# A nanobody against the phosphocarrier protein HPr

A phenylalanine on one helix of the target met three nanobody side chains, forming a hydrophobic patch in a largely polar site. The target was the phosphocarrier protein HPr from Halanaerobiaceae. All structures and binding effects described here were predicted by a model, and none was measured in an experiment.

Target sequence: MKHLQQQVVEIRNKTGIHARSASTLVQKANSFYSEISLVYEGKEADAKSILAVMSLGIDYGREVVVKAEGEDEEFAIKTLTEFINDLEDGE

Starting nanobody: QVQLQESGGGLVQAGGSLRLSCAVSGISVEKLDMYWYRQAPGKQRELVAIIRKKNKAKYADSAKGRFTISRDNTKNTVYLQMDNLKPEDTAVYYCNAAKGARDYWGQGTQVTVSS

Structure prediction before any mutation:
């Protein structure tokens, strides 16, 4: 069975994850073989789907869980959590 | 205008080495996270290596111990040194730069490893 990895990340940029940042997140997620999802306030979305990610409405000051399951799950978690942590205001 | 230009690809025998370069214009590489991706025909693009703004490097399992990513701020260039190359490393290699949500791509350079 595949091992599940997950990491809680606080959203520190004022704009949260929206249009451009969601697009870039999804693009990065698609470079991994693992299944990847975001969990936000009780909803789970496929991180490889722009529509699913945008529908979460991920906001400043809240937390998101990044989950990955697959052969590159650790690399995926580390890459995506670092991307989220590096988001800048006005994005 | 930010531009990325890869070079250094080519044909090499298995066990050989290549050094890829990604020359960056329009922004200092010091301010960027830099990524190398690769895409073999019929396969999805995969992330191979990252060098963070503070020169922290991370690698996919397939690259660990064989590939080294580095940055030369004087030349505003990022490199991927690829050693002990294998036929499965055959792909188009792309450099990618990120500044927050902004993301920039080069056109790619072909690496072909023959047995």
């Amino acid at each position: 069975m595949k091992h599940l990895q997950q990491q809680v990340v606080e959203i520190r940029n004022k704009t949260g994850i929206h249009a451009r940042s969601a697009s870039t997140l999804v693009q990065k997620a698609n470079s991994f073989y693992s299944e990847i999802s975001l969990v936000y306030e009780g909803k789970e979305a496929d991180a490889k789907s722009i529509l699913a990610v945008m529908s979460l409405g991920i906001d400043y000051g809240r937390e998101v869980v990044v989950k990955a399951e697959g052969e590159d799950e650790e690399f995926a978690i580390k890459t995506l959590t670092e991307f989220i942590n590096d988001l800048e205001d006005g994005e | 205008q930010v531009q990325l230009q890869e070079s250094g690809g080519g044909l090499v025998q298995a066990g050989g080495s290549l050094r890829l370069s990604c020359a960056v214009s329009g922004i200092s590489v010091e301010k960027l996270d830099m990524y190398w991706y690769r895409q073999a025909p019929g396969k999805q693009r995969e992330l191979v290596a990252i060098i963070r703004k503070k020169n922290k490097a991370k690698y996919a399992d397939s690259a660990k111990g064989r590939f080294t990513i580095s940055r030369d701020n004087t030349k505003n260039t990022v490199y991927l040194q690829m050693d002990n190359l294998k036929p499965e490393d055959t792909a188009v290699y792309y450099c990618n730069a990120a500044k927050g949500a902004r993301d920039y791509w080069g056109q790619g350079t072909q690496v072909t490893v023959s047995s």

Numbering ran sequentially along each chain, without an antibody scheme. At the start, binder L47, I50 and A60 lay against that phenylalanine, target F75. Binder R52, K53, K58 and K99 formed salt bridges along an acidic stretch made of target E82, D86 and E88, while CDR3 also reached the helix carrying target T24, Q27 and K28.

## The charged contacts of the CDRs

The first variant changed D to K at position 33 in CDR1 and D to N at position 103 in CDR3. Binder D33 had sat near the like charge of target D86, and D103 had rested against target T24. The pair came out far behind the starting design in the prediction. No reliable binding arrangement emerged, so any benefit from relieving the charge repulsion was hidden, and neither mutation could be blamed alone.

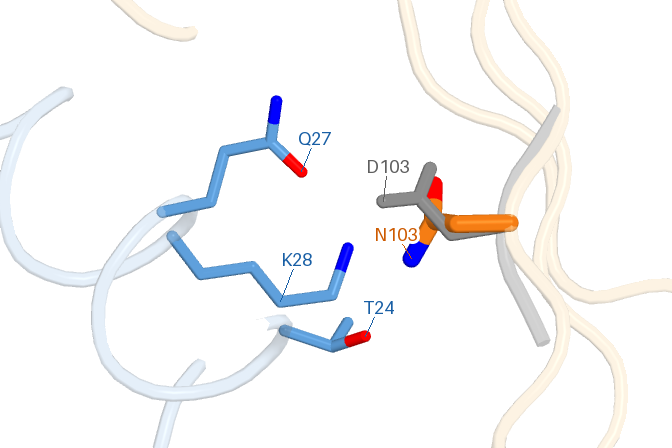
D to N at position 103, overlaid on the earlier pose near target T24, Q27 and K28, with the old side chain gray, the new one orange and target residues blue. Here and below, any dashes link polar atoms that lie close in one sampled model; the text goes by what most predictions agree on, which may be fewer bonds.

Next came K to Y at position 99 and D to Y at position 103, both in CDR3. They replaced a salt bridge to target E88 and the contact with target T24. This variant fell far behind in the prediction and could not be placed with confidence. Lost charge or added bulk could have been responsible.

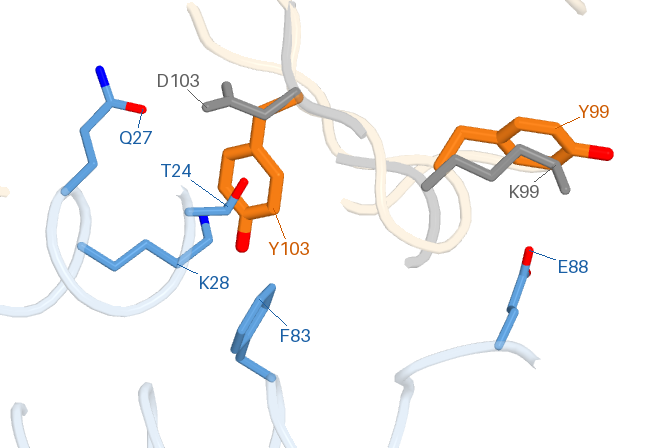
K to Y at position 99 and D to Y at position 103, overlaid on the earlier pose with target T24, Q27, K28, F83 and E88.

K to F at position 58 in CDR2 was paired with N to I at position 96 in CDR3. The lysine had formed a salt bridge with target E82, and the asparagine had only grazed target K28. The prediction put the pair far behind, with no dependable complex. Hydrophobic side chains were perhaps poor partners for these charged neighbours.

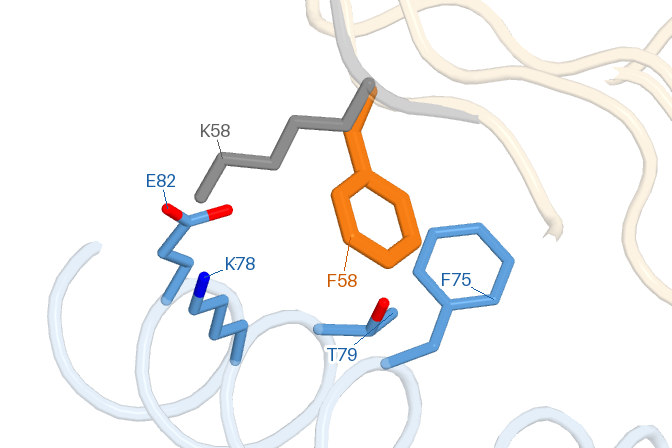
K to F at position 58, overlaid on the earlier pose with target F75, K78, T79 and E82.

## CDR3 and CDR2 along the target helices

Another variant combined N to Y at position 96 with A to W at position 98, where both original CDR3 residues had just brushed target K28. It came out far behind in the prediction. Its position on the target was uncertain, possibly because two large rings needed more room than the site offered.

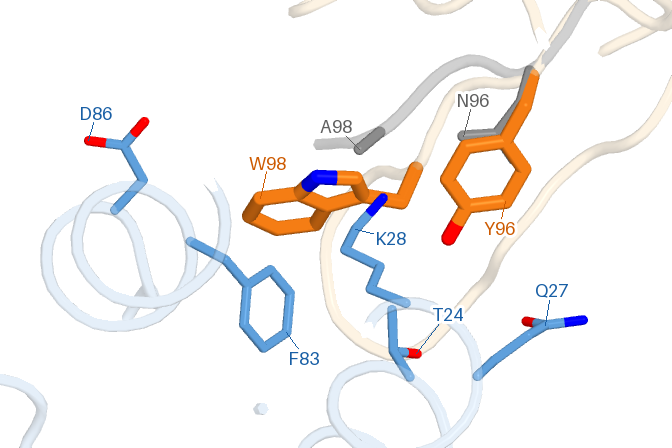
N to Y at position 96 and A to W at position 98, overlaid on the earlier pose with target T24, Q27, K28, F83 and D86.

Y to V at position 59 in CDR2 went with K to F at position 99. The tyrosine had made marginal contact with target F75, while the lysine had paired with target E88. In the prediction, the variant trailed by a wide margin and found no settled orientation. Losing the salt bridge was a plausible cause, though the valine could have contributed.

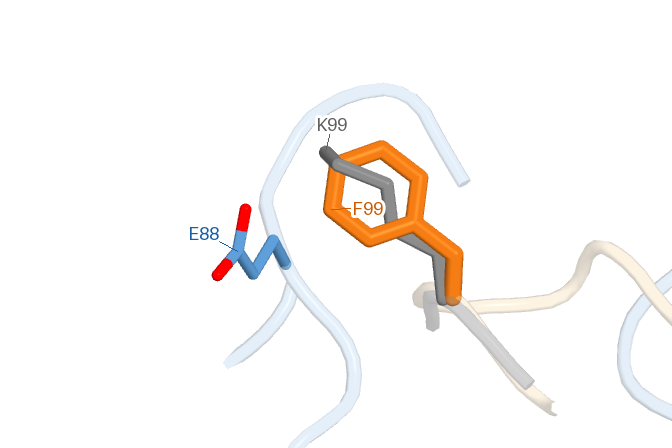
K to F at position 99, with target E88.

G to S at position 100 altered a CDR3 glycine that had lightly touched target F83, D86, L87 and E88. The prediction came out about level. The serine made a backbone hydrogen bond to target T24 and a hydrogen bond to the backbone of target E88. Binder R102 also gained contact with target E91, and binder D103 a hydrogen bond to target Q27. These bonds may only have repaid the cost of displacing water, and the starting sequence remained the working design.

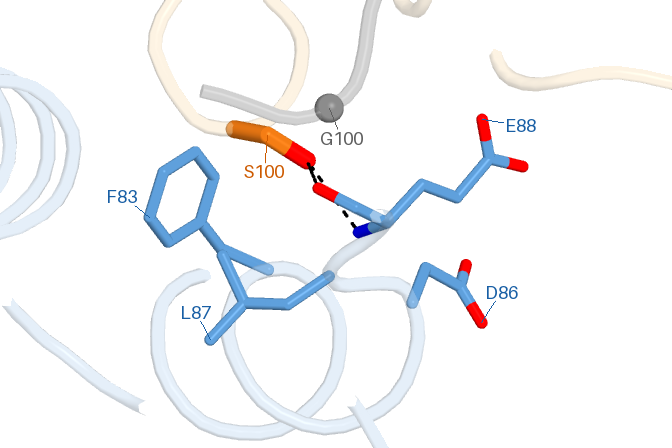
G to S at position 100, with target F83, D86, L87 and E88.

R to L at position 52 in CDR2 was tried with K to R at position 99. The original arginine had lain against target E82 and paired with target D86, and the lysine had paired with target E88. This variant finished far behind in the prediction. Binder L52 still touched target E82, but binder R99 only skimmed target E88 and E91. Both salt bridges were gone, which probably explained the drop and suggested that positive charge alone did not ensure pairing at position 99.

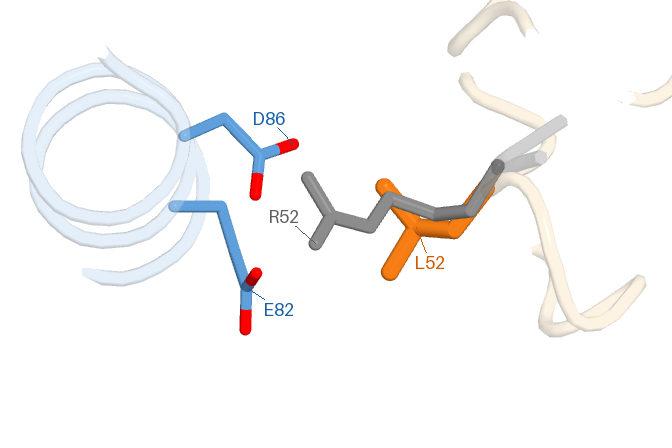
R to L at position 52, with target E82 and D86.

A to G at position 101 removed a methyl group from CDR3. The alanine had nestled against target R20 and S21, with a backbone hydrogen bond to target T24. That mutation alone left the design far behind in the prediction, without a trustworthy fit. Glycine probably gave up useful packing and made the loop more flexible.

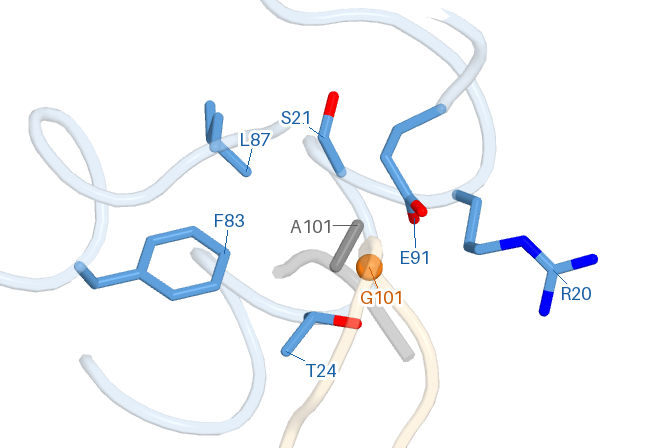
A to G at position 101, overlaid on the earlier pose with target R20, S21, T24, F83, L87 and E91.

K to R at position 58 was combined with G to S at position 100. The lysine had paired with target E82, and the glycine had made only glancing contacts around target L87. The combination came out ahead in the prediction and became the working design.

Binder R58 kept the salt bridge and also lay against target F75 and K78, despite the latter's like charge. Binder S100 repeated its earlier hydrogen bonds, binder Y35 and Y37 engaged target K28, and binder K99 settled against target E88. Binder A101 lost its contacts with target S21 and T24, while binder R102 no longer sat near the like charge of target R20. Since the serine alone had made little difference, the gain likely came from arginine's broad, flat guanidinium group or from the two mutations together.

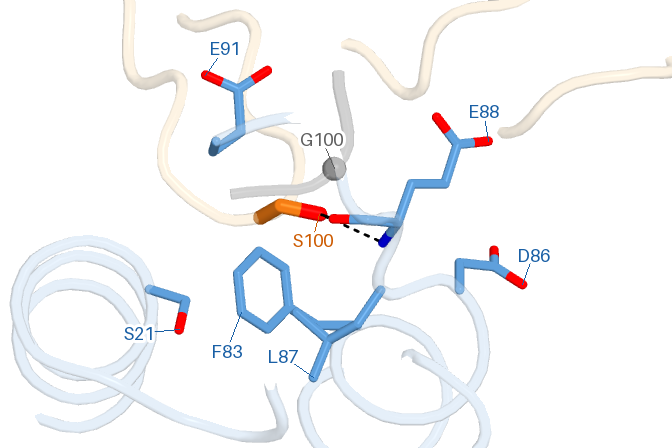
G to S at position 100, with target S21, F83, D86, L87, E88 and E91.

## The polar surface under CDR3 and CDR1

On the new working design, R to P at position 102 replaced a CDR3 residue that had scarcely reached target E88. The prediction placed it far behind, and the complex was poorly defined. So faint a contact did not explain the result, but proline may have forced an unsuitable loop shape.

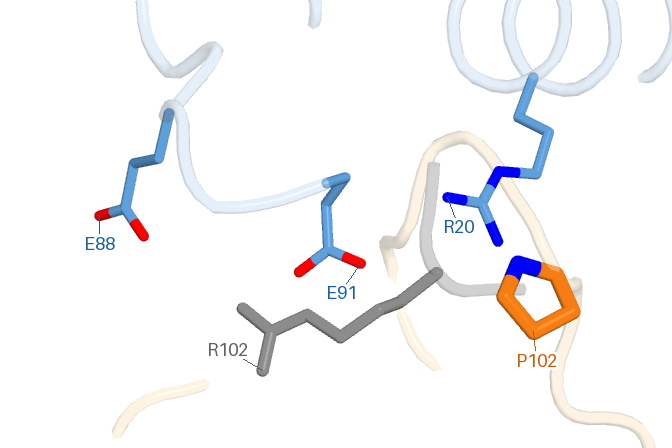
R to P at position 102, overlaid on the earlier pose with target R20, E88 and E91.

K to T at position 99 came with D to T at position 103. The lysine had lain against target E88 in a salt bridge, while the aspartate had touched target T24 and hydrogen-bonded to target Q27. The pair came out far behind in the prediction and lacked a reliable placement. Short, uncharged threonines may have been unable to reach the same partners.

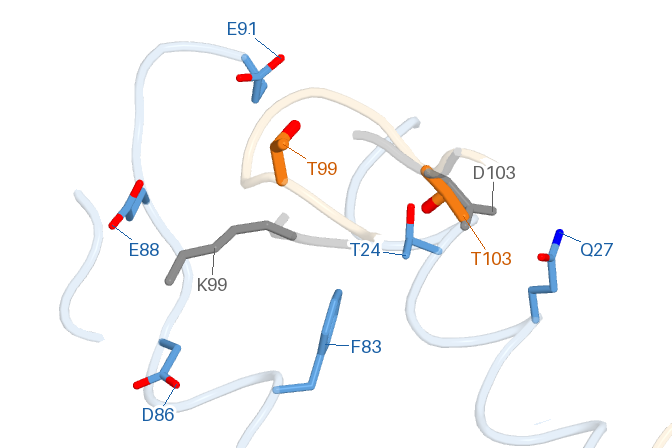
K to T at position 99 and D to T at position 103, overlaid on the earlier pose with target T24, Q27, F83, D86, E88 and E91.

D to Y at position 33 and K to Y at position 99 removed the acid near target D86 and the partner of target E88. This variant landed far behind in the prediction, with its docking unresolved. Every replacement of binder K99 had fared badly, suggesting that its salt bridge mattered, although it was never mutated alone.

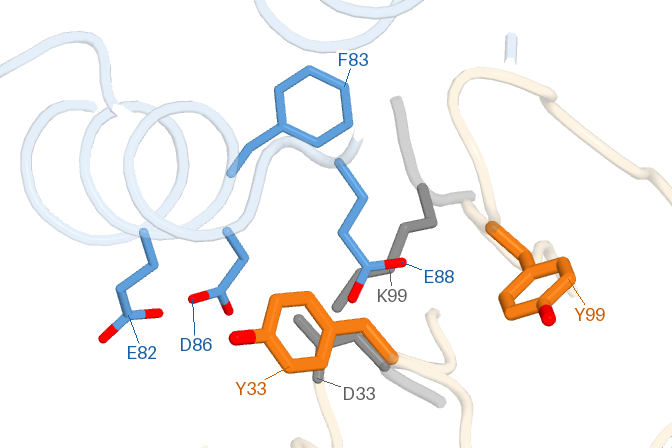
D to Y at position 33 and K to Y at position 99, overlaid on the earlier pose with target E82, F83, D86 and E88.

D to V at position 103 changed only the residue facing target T24 and Q27. It dropped far behind in the prediction, and no convincing complex formed. Valine's branched, nonpolar side chain could not accept a hydrogen bond from the glutamine, which was a likely cause.

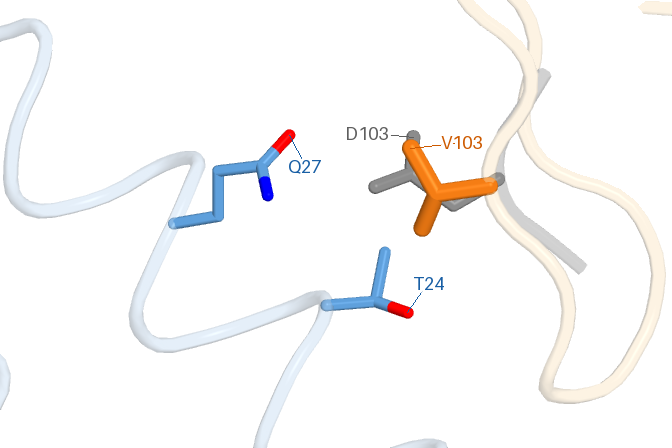
D to V at position 103, overlaid on the earlier pose with target T24 and Q27.

S to N at position 100 was joined by R to N at position 102. The serine had hydrogen-bonded to target T24 and E88, and the arginine had only brushed target E88. The variant came out behind in the prediction. Binder N100 kept the bond to the target E88 backbone and touched target L87, E88 and E91, but lost the bond to target T24. Binder N102 held no steady contact. The missing bond or the lost positive charge may have outweighed the added packing.

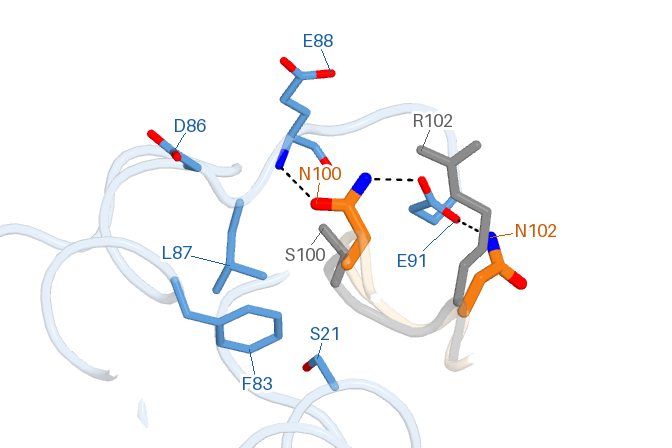
S to N at position 100 and R to N at position 102, with target S21, F83, D86, L87, E88 and E91.

In CDR1, D to F at position 33 was paired with Y to K at position 35. The aspartate had been close to target D86, and the tyrosine had leaned on target K28. The prediction left this pair far behind, with no clear binding geometry. The new lysine may have repelled target K28, though the phenylalanine's effect could not be separated.

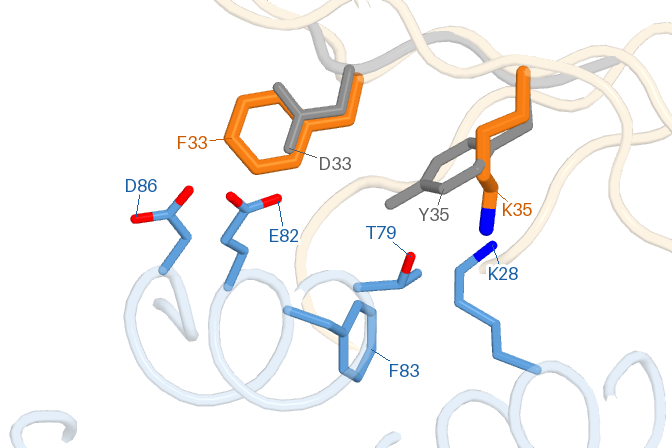
D to F at position 33 and Y to K at position 35, overlaid on the earlier pose with target K28, T79, E82, F83 and D86.

D to E at position 103 lengthened the side chain that had touched target T24 and hydrogen-bonded to target Q27. This variant came out ahead in the prediction and became the working design. Glutamate kept both contacts and added packing against target Q27. Binder Y35 traded its packing on target K28 for a hydrogen bond, while binder Y37 and N96 lost their bonds to that lysine. Binder S100 and A101 gained packing against target E88 and S21, respectively. The extra methylene probably let the same acidic group fit the helix more comfortably.

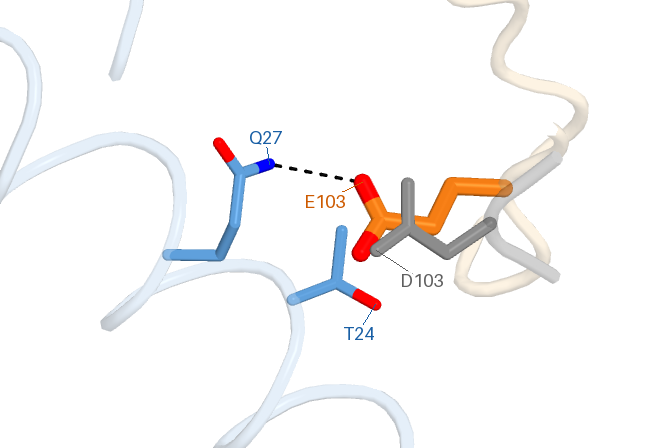
D to E at position 103, with target T24 and Q27.

## The whole interface

The best design carried K to R at position 58, G to S at position 100 and D to E at position 103. It came out far ahead of the start in the prediction, with a confidently modelled interface.

Final nanobody: QVQLQESGGGLVQAGGSLRLSCAVSGISVEKLDMYWYRQAPGKQRELVAIIRKKNKARYADSAKGRFTISRDNTKNTVYLQMDNLKPEDTAVYYCNAAKSAREYWGQGTQVTVSS

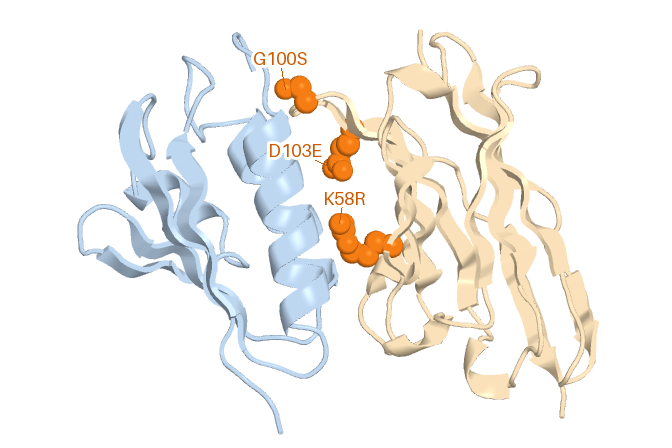
The whole final complex, with the target pale blue, the binder pale orange and the side chains that differ from the start as orange spheres.

The predictions favored a binder that met target E82, D86 and E88 with long, positive side chains: arginine at positions 52 and 58, and lysine at 53 and 99. Binder L47, I50 and A60 covered target F75, and binder Q44 and E46 held the loop at target Y33, although these residues, like binder K53, were never varied.

Along the helix bearing target T24 and Q27, the clearest preferences were alanine over glycine at binder position 101 and an acid, preferably glutamate, at 103. Serine suited position 100 alongside binder R58, and tyrosine at 35 supplied a partner for target K28. The predictions disfavored proline at binder position 102 and valine at 103. On the weaker evidence of paired mutations, they also disfavored large rings at 96 and 98 and giving up the salt bridges to the target's acidic stretch.